Engineer: The target is the bacterial endoribonuclease YbeY: MPLLINDSNIKIKSINKTLLKKTLIKTMEYLNIENRHIDITFINDSQMKMLNRKYAKKNISTDVLSFSVEGYDKELLGNIFISLNYAKKNTFNNSNSLVKEVKILCIHGILHLLGYDHSNKKSEKVMFDLQEKLYEKFR

The starting antibody Fv is: VH: QVQLVQSGAEVKKPGESVKVSCKASGYNFTDSYIHWVRQAPGQGLEWMGWIDPENDNTQYNEKFKGRVTITADKSTSTAYMELSSLRSEDTAVYYCARFSYSRTYWGQGTTVTVSS VL: DIQMTQSPSSLSASVGDRVTITCKASQNVFNNLAWYQQKPGKAPKLLISSGSRLASGVPSRFSGSGSGTDFTLTISSLQPEDFATYFCQQYFPGEHTFGQGTKVEIK

Co-folded model of the target and the binder:
């Protein structure tokens, strides 16, 4: 399986994992990374804060954190950690469903693993345009 | 099918060095890290380090820093682990391994005995 | 460097028993944890990766659970071929470490 959605740490009760996985696998196929593996884990705010403090010397968003894994399996592209709490907050702020927010965060994390960033306006536009395209194409 | 075939058993004296080989077959050698793990008699597994054969990058267990060197030869698809300044505590079975998300592949092990 | 502590160090069980082995990490490794089985004179065999992912060809009586610092390997109904030593391994970025092992013996 090229994609693991791990909710054993924090359960995602209101989201169909099978449908989420299907959307993300199609996204990976479009990005030509279907032969790689990605681990997605839902975490609480305390865990996100700890990861940001220890590993995020980069300017990484507090709602999703991505990092590559070296030294175990070259087939594993990396790990994506998603704050479910921040996803819920975003639904209040932008009127999106929780499912939409989680899909967007997962796609965002995948693009970070591929080297996209939003450190300036040009890279931000490139990354977010692609992110929106992928969401709309495989929603 | 993926295979890792290691060199034969070695008997060494304290202060000597040993170099164990690990010949890989059944896959593209540069597609995976090669790990070295040892196991002393009746003891657990101890990770020694890895090499990326594509670029020769390595990472070592700090315990062995200064004594262990891991190398790879792409032309022969062979990884090597050299341990210097041997002590009796280095008596162990030494494994090379390819770790994968769904499966691992291990060499048959190389027994290194360090005795005076 | 992340220390891995297994409990118990050994246990005795009968065929058909439910067996539970735990592994504690000194730091949060999230789900970057594997379980291995090793029989005497043999190299280790992967059972579980990512804390809970069953490896290829491993019987479904094996399961892994937990995340962060506390992990569990469960054998739901012990079989004669399951008498072995079991190791956890963390592979969070940095140095990798194994637990000290748990020997499962026939009662």
């Amino acid at each position: 399986m090229p994609l693991l959605i791990n909710d054993s740490n924090i359960k995602i009760k209101s989201i169909n994992k099978t449908l989420l996985k299907k959307t993300l696998i199609k996204t990976m196929e479009y990005l030509n990374i279907e032969n790689r593996h990605i681990d997605i884990t839902f975490i609480n705010d305390s865990q996100m804060k700890m990861l940001n403090r220890k590993y995020a010397k980069k300017n990484i968003s507090t709602d999703v954190l991505s990092f590559s894994v070296e030294g175990y399996d070259k087939e594993l592209l990396g790990n994506i950690f998603i704050s479910l709490n921040y996803a819920k907050k975003n639904t209040f702020n932008n009127s999106n469903s929780l499912v939409k927010e989680v899909k967007i965060l997962c796609i965002h994390g995948i693009l970070h693993l591929l080297g996209y960033d939003h450190s300036n306006k040009k890279s931000e536009k490139v990354m977010f345009d692609l992110q929106e395209k992928l969401y709309e194409k495989f929603r | 099918q993926v295979q890792l075939v290691q060199s034969g058993a070695e008997v060494k004296k304290p202060g000597e060095s040993v170099k164990v080989s690990c010949k890989a077959s059944g896959y593209n050698f540069t597609d995976s890290y090669i790990h070295w793990v040892r196991q002393a008699p009746g003891q657990g597994l101890e990770w020694m380090g890895w090499i990326d054969p594509e670029n020769d990058n390595t990472q070592y267990n700090e315990k062995f820093k200064g004594r262990v060197t891991i190398t790879a030869d792409k032309s022969t698809s062979t990884a090597y682990m050299e341990l210097s300044s041997l002590r009796s505590e280095d008596t162990a079975v030494y494994y090379c391994a390819r770790f994968s998300y769904s499966r691992t592949y291990w060499g048959q092990g190389t027994t290194v005995t360090v005795s005076s | 460097d992340i220390q891995m502590t297994q409990s118990p160090s050994s246990l005795s069980a009968s065929v058909g028993d439910r067996v539970t082995i735990t592994c504690k990490a000194s730091q949060n490794v999230f789900n970057n944890l594997a379980w291995y089985q090793q029989k005497p004179g043999k190299a280790p065999k992967l059972l579980i990766s990512s804390g809970s992912r069953l490896a290829s060809g491993v019987p479904s009586r094996f399961s892994g659970s937990g995340s962060g610092t506390d992990f569990t390997l469960t054998i739901s109904s012990l079989q004669p071929e399951d008498f072995a030593t079991y190791f956890c391994q963390q592979y969070f970025p940095g140095e990798h470490t194994f637990g000290q092992g748990t020997k499962v013996e026939i009662k």

How does it sit?

Analyst: With each chain numbered sequentially, target Glu70 to Lys74 lies against VH Tyr33. Target Tyr72 nestles among VH Phe99, VL Tyr91 and VL His96, while target Lys74 forms salt bridges with VH Asp52 and Glu54. VL Phe30 covers a hydrophobic patch around target Ile43, Leu51 and Phe81. All structures and binding effects here are computed, with no experimental test.

Engineer: What comes of leucine in place of VH Arg98, lysine in place of VL Arg53 and leucine in place of VL Tyr91?

Analyst: Predicted binding is sharply reduced against the start, our reference. Both arginines only graze the target, whereas VL Tyr91 rests against target Tyr72. Losing that ring is a plausible cause, but the variant has no reliable pose and the mutations cannot be separated.

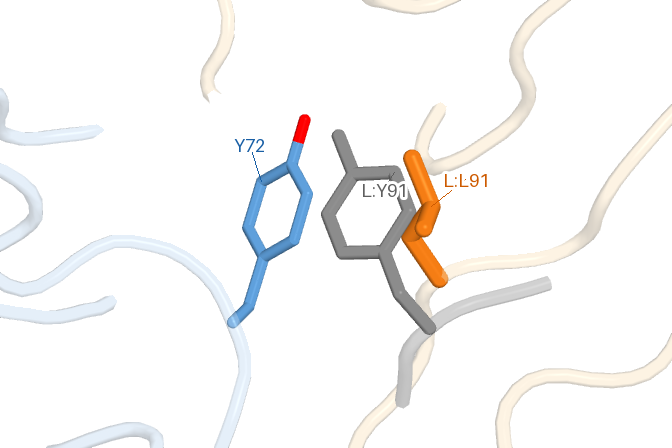
Leucine in place of VL Tyr91 near target Tyr72, with the old side chain gray, the new orange and the target blue. The close-ups each come from a single predicted structure, whose polar contacts are dashed; the discussion ignores those that don't recur across predictions.

Engineer: And leucine in place of VH Thr30, asparagine in place of VH Tyr33 and leucine in place of VL Phe92?

Analyst: They are computed to be strongly unfavorable, again without a trustworthy pose. In the reference, VH Thr30 binds target Lys74 through its backbone, VH Tyr33 lines the target loop, and VL Phe92 meets target Tyr55 and Phe67. Removing both rings probably costs too much packing.

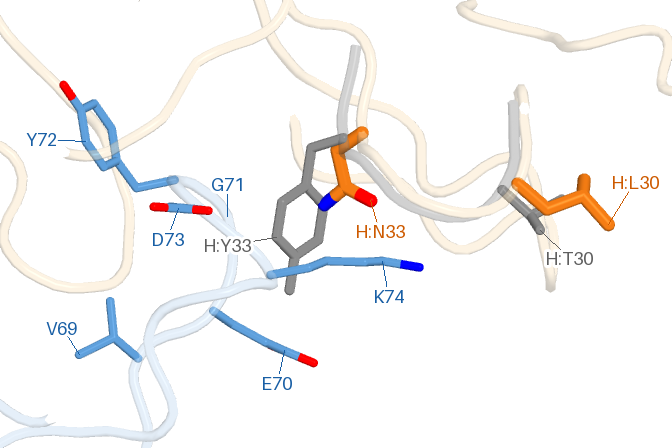
Asparagine in place of VH Tyr33 and leucine in place of VH Thr30, overlaid on the earlier pose beside target Val69 to Lys74.

Engineer: What about asparagine in place of VH Asp31 and glutamine in place of VH Tyr101?

Analyst: Predicted binding is essentially unchanged, so the reference stays. VH position 31 remains peripheral. Glutamine keeps contact with target His37 and trades tyrosine's hydrogen bond to target Asp39 for one to Asp73. VL Arg53 now pairs with target Asp39, perhaps compensating.

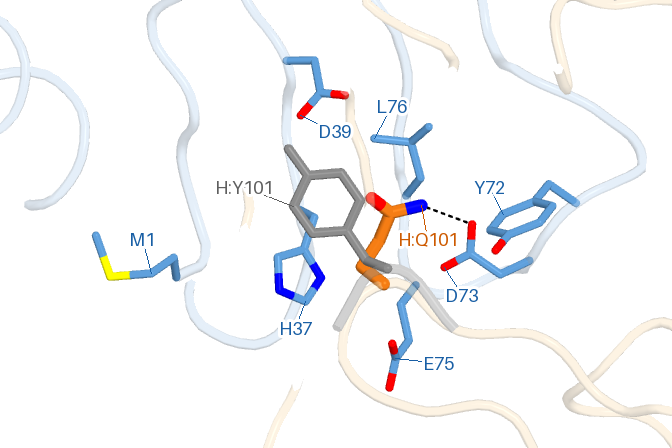
Glutamine in place of VH Tyr101, with target His37, Asp39, Asp73 and Glu75.

Engineer: And isoleucine in place of VH Tyr101, with serine in place of VL Asn31?

Analyst: This pair is predicted to boost binding and becomes the reference. Isoleucine gives up the bond to target Asp39 but lies against target His37, Tyr72 and Leu76, which may suit a nonpolar side chain. Serine loses a hydrogen bond to target Thr41, while VL Asn32 gains one to target Asn79 and VL Arg53 pairs with target Asp39. Neither mutation can take sole credit.

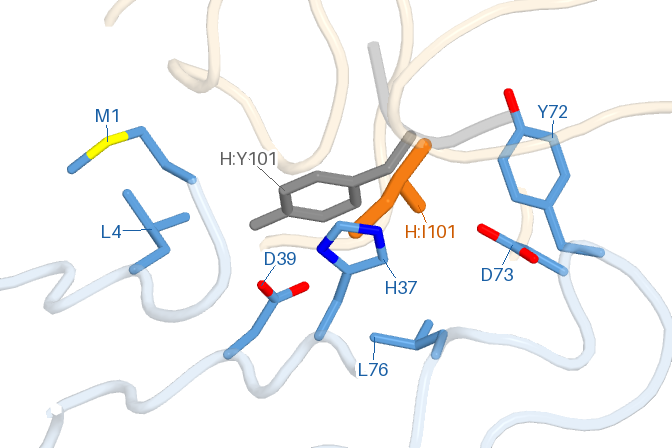
Isoleucine in place of VH Tyr101, with target His37, Asp39, Tyr72 and Leu76.

Engineer: What does lysine in place of VH Asn57 do?

Analyst: It leaves predicted binding about the same and is not kept. Asparagine has no lasting contact, whereas lysine forms a salt bridge with target Glu70. The cost of shedding water from both charges may cancel the gain.

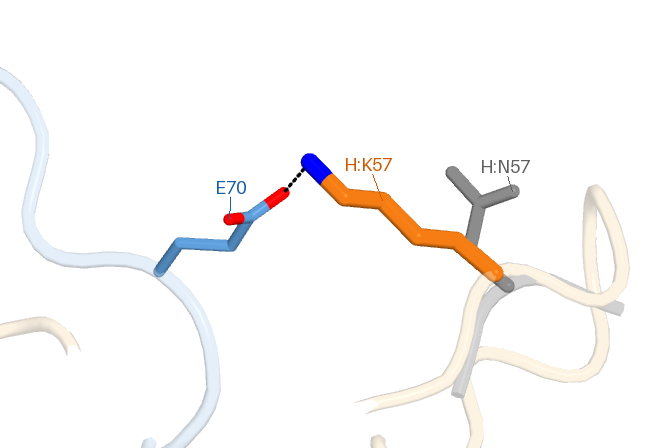
Lysine in place of VH Asn57, with target Glu70.

Engineer: How about asparagine in place of VH Ser32, tyrosine in place of VL Phe30 and arginine in place of VL Ala34?

Analyst: This round is computed to be unfavorable. Asparagine stays marginal, and tyrosine covers the same patch as phenylalanine. Arginine presses against target Tyr72, which loses its contacts with VH Phe99 and VL Tyr36. That suggests a bulky, charged group disturbs the pocket.

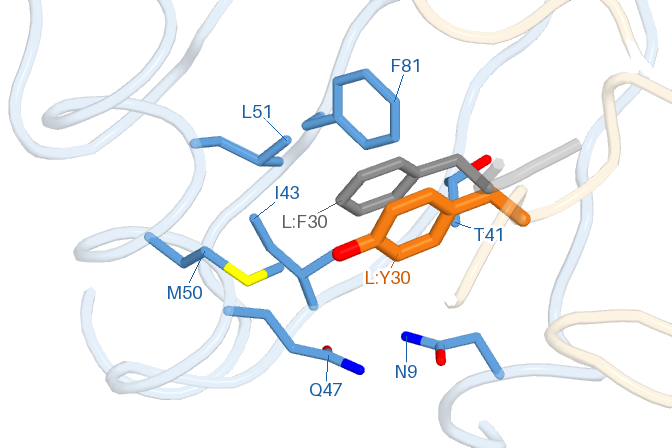
Tyrosine in place of VL Phe30, with target Ile43, Leu51 and Phe81.

Engineer: And glutamate in place of VH Thr30, with tyrosine in place of VH Phe99?

Analyst: Predicted binding is about unchanged, and neither is kept. The hydrogen bond to target Lys74 uses the binder's backbone and survives the swap, while either ring at VH position 99 sits against target Tyr72.

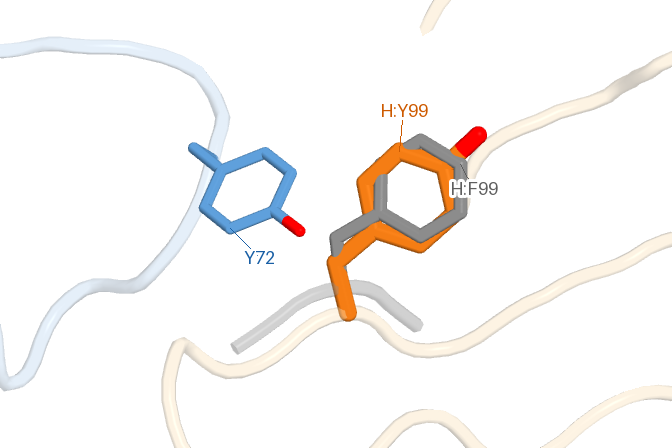
Tyrosine in place of VH Phe99, with target Tyr72.

Engineer: What follows from glutamate in place of VH Asp31, lysine in place of VH Ser32 and aspartate in place of VL Ser52?

Analyst: Together they are predicted to diminish binding. All three original residues only skim the target. Lysine adds a salt bridge to target Glu75, but aspartate makes no stable contact and VL Phe92 leaves target Phe67. The contacts offer no clear cause.

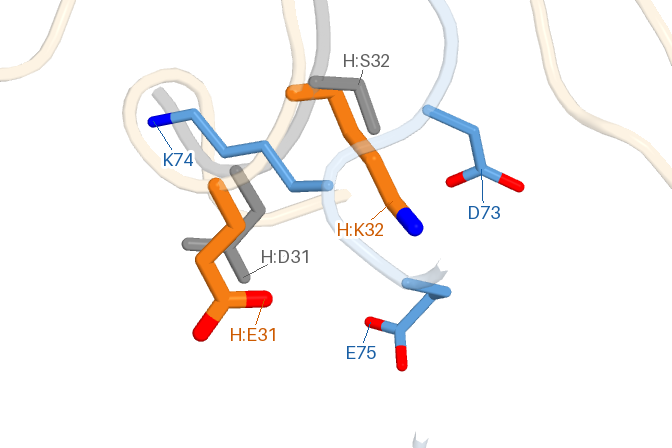
Lysine in place of VH Ser32 and glutamate in place of VH Asp31, with target Asp73, Lys74 and Glu75.

Engineer: And glycine in place of VH Ser100?

Analyst: Predicted binding is improved, making this the reference. Serine's contact with target Asp73 fades, but neighboring VH Ile101 settles against that residue, and VL Arg53 reaches target Leu4. Glycine's backbone freedom may let the loop fit more closely.

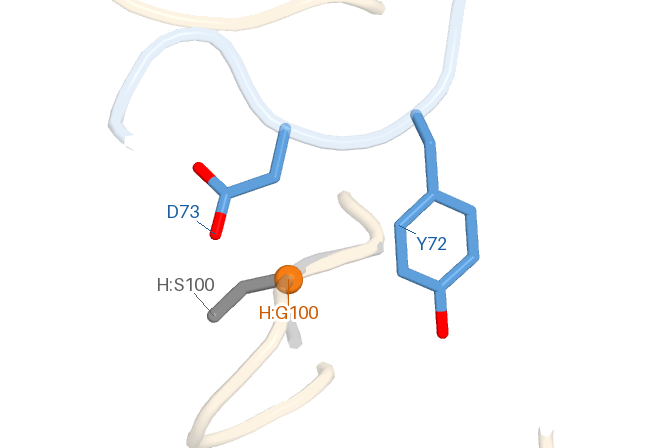
Glycine in place of VH Ser100, with target Tyr72 and Asp73.

Engineer: What about aspartate in place of VH His35, histidine in place of VH Trp50 and phenylalanine in place of VL His96?

Analyst: Predicted binding is reduced. The hydrogen bond to the backbone of target Gly71 passes from VH position 35 to 50, and phenylalanine keeps the contacts with target Gly71 and Tyr72. However, target Glu70 loses the tryptophan's cover, and VH Tyr33 no longer lies against target Glu70 or Asp73. Thinner packing along the loop may be responsible.

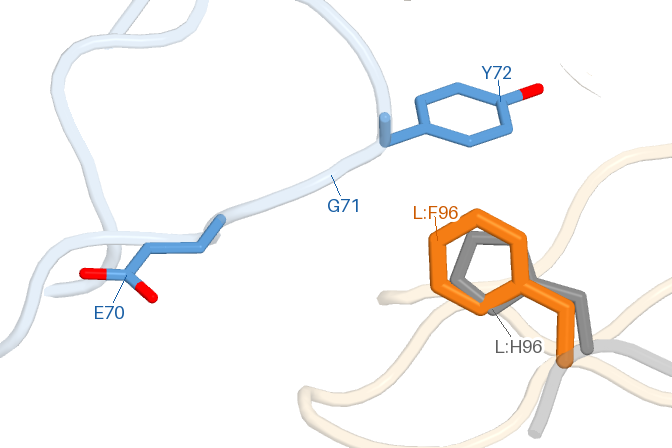
Phenylalanine in place of VL His96, with target Glu70, Gly71 and Tyr72.

Engineer: Suppose aspartate in place of VH His35 and phenylalanine in place of VL His96 come with methionine in place of VL Phe92?

Analyst: That combination is computed to be favorable and becomes the reference. Aspartate again drops the bond to target Gly71, but phenylalanine extends to target Val69, and VL Gln89 hydrogen-bonds to target Tyr72. Methionine leans on target Tyr55, where the old ring met target Phe67. The contrast with the previous round could reflect keeping VH Trp50, adding methionine, or both.

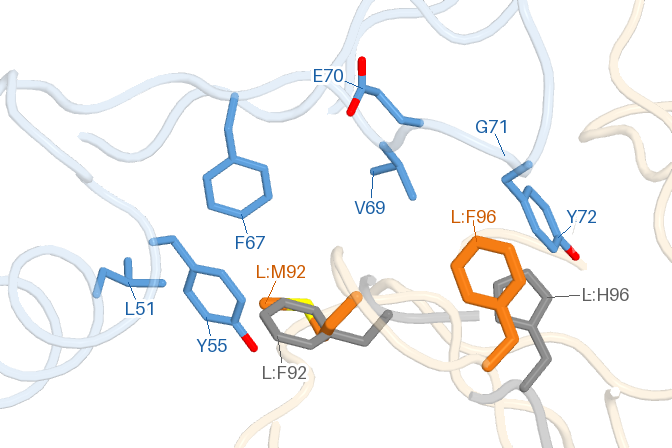
Phenylalanine in place of VL His96 and methionine in place of VL Phe92, with target Tyr55, Phe67, Val69 and Tyr72.

Engineer: How do isoleucine in place of VH Thr30, tyrosine in place of VL Gln27 and valine in place of VL Met92 fare?

Analyst: They are predicted to diminish binding greatly. Isoleucine retains the backbone bond, while tyrosine replaces a hydrogen bond to target Lys54 with packing. The shorter valine hardly reaches target Tyr55, and VL Phe30 loses target Ile43, Gln47 and Met50. The VL mutations may together unseat this edge of the interface.

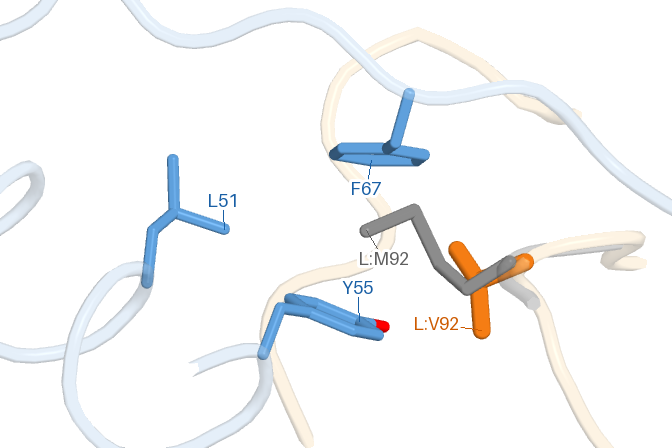
Valine in place of VL Met92, with target Leu51, Tyr55 and Phe67.

Engineer: And tyrosine in place of VL Phe30 alone?

Analyst: It is computed to be roughly neutral, so phenylalanine stays. The ring loses target Met50 but holds the rest of its patch. This hints that the earlier setback involving this tyrosine comes from its companion mutations, although the reference differs.

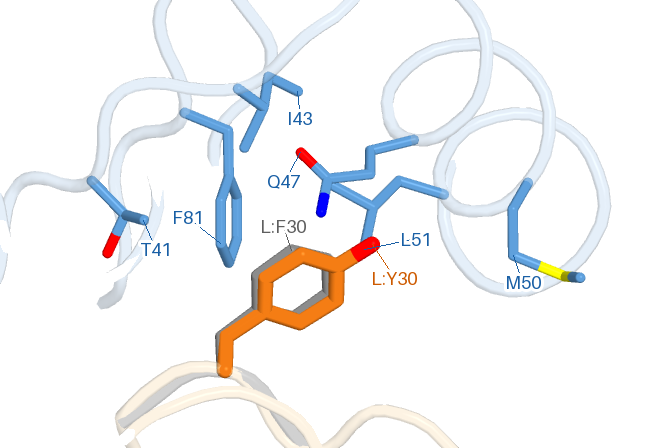
Tyrosine in place of VL Phe30, with target Ile43, Gln47, Met50, Leu51 and Phe81.

Engineer: What about aspartate in place of VH Ser102, threonine in place of VL Ala34 and glycine in place of VL Tyr91?

Analyst: Predicted binding is greatly reduced. Aspartate and threonine make little or no contact, like their predecessors. Glycine removes a ring from beside target Tyr72, and VH Ile101 loses its backbone bond to target Asp73. Both rounds replacing VL Tyr91 fare badly, which suggests it matters, though neither isolates it.

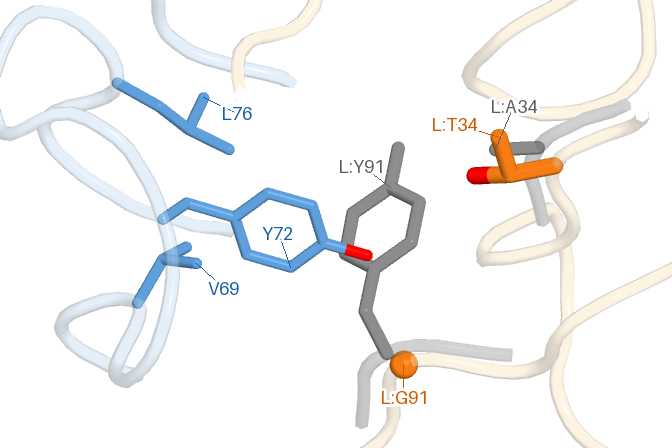
Glycine in place of VL Tyr91 and threonine in place of VL Ala34, with target Val69, Tyr72 and Leu76.

Engineer: Which design comes out best?

Analyst: The one carrying VH Asp35, Gly100 and Ile101 with VL Ser31, Met92 and Phe96. Its modeled interface is confident, and predicted binding is greatly improved over the start.

Its sequence is: VH: QVQLVQSGAEVKKPGESVKVSCKASGYNFTDSYIDWVRQAPGQGLEWMGWIDPENDNTQYNEKFKGRVTITADKSTSTAYMELSSLRSEDTAVYYCARFGISRTYWGQGTTVTVSS VL: DIQMTQSPSSLSASVGDRVTITCKASQNVFSNLAWYQQKPGKAPKLLISSGSRLASGVPSRFSGSGSGTDFTLTISSLQPEDFATYFCQQYMPGEFTFGQGTKVEIK

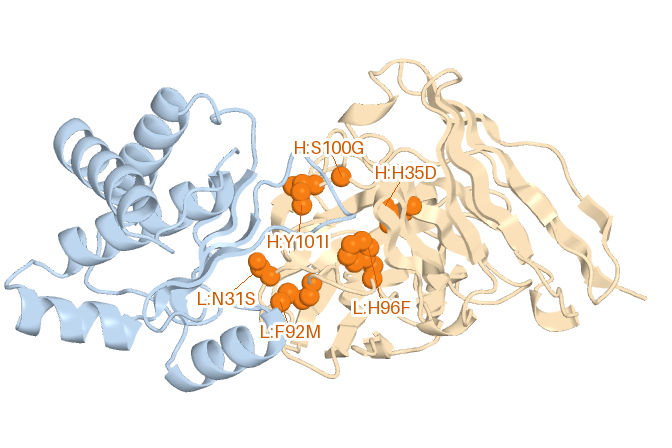
The final complex, with the target pale blue, the binder pale orange and side chains that differ from the start as orange spheres.

Engineer: So what does this target want from a binder?

Analyst: The predictions favor an aromatic pocket for target Tyr72, built from VH Phe99, VL Tyr91 and VL Phe96, with hydrogen bonds from VL Tyr36 and Gln89. They favor broad rings at VH positions 33 and 50 along the target loop, and acids at VH 52 and 54 facing target Lys74. Glycine at VH 100 pairs well with nonpolar isoleucine at VH 101. Phenylalanine or tyrosine suits VL 30 on the hydrophobic patch, and methionine at VL 92 reaches target Tyr55.

Extra salt bridges to target Glu70 or Glu75 bring no predicted gain here. Judging from combined mutations, it seems best to avoid crowding the pocket with arginine, shortening VL Met92 to valine, or removing the rings of VH Tyr33 and VL Tyr91.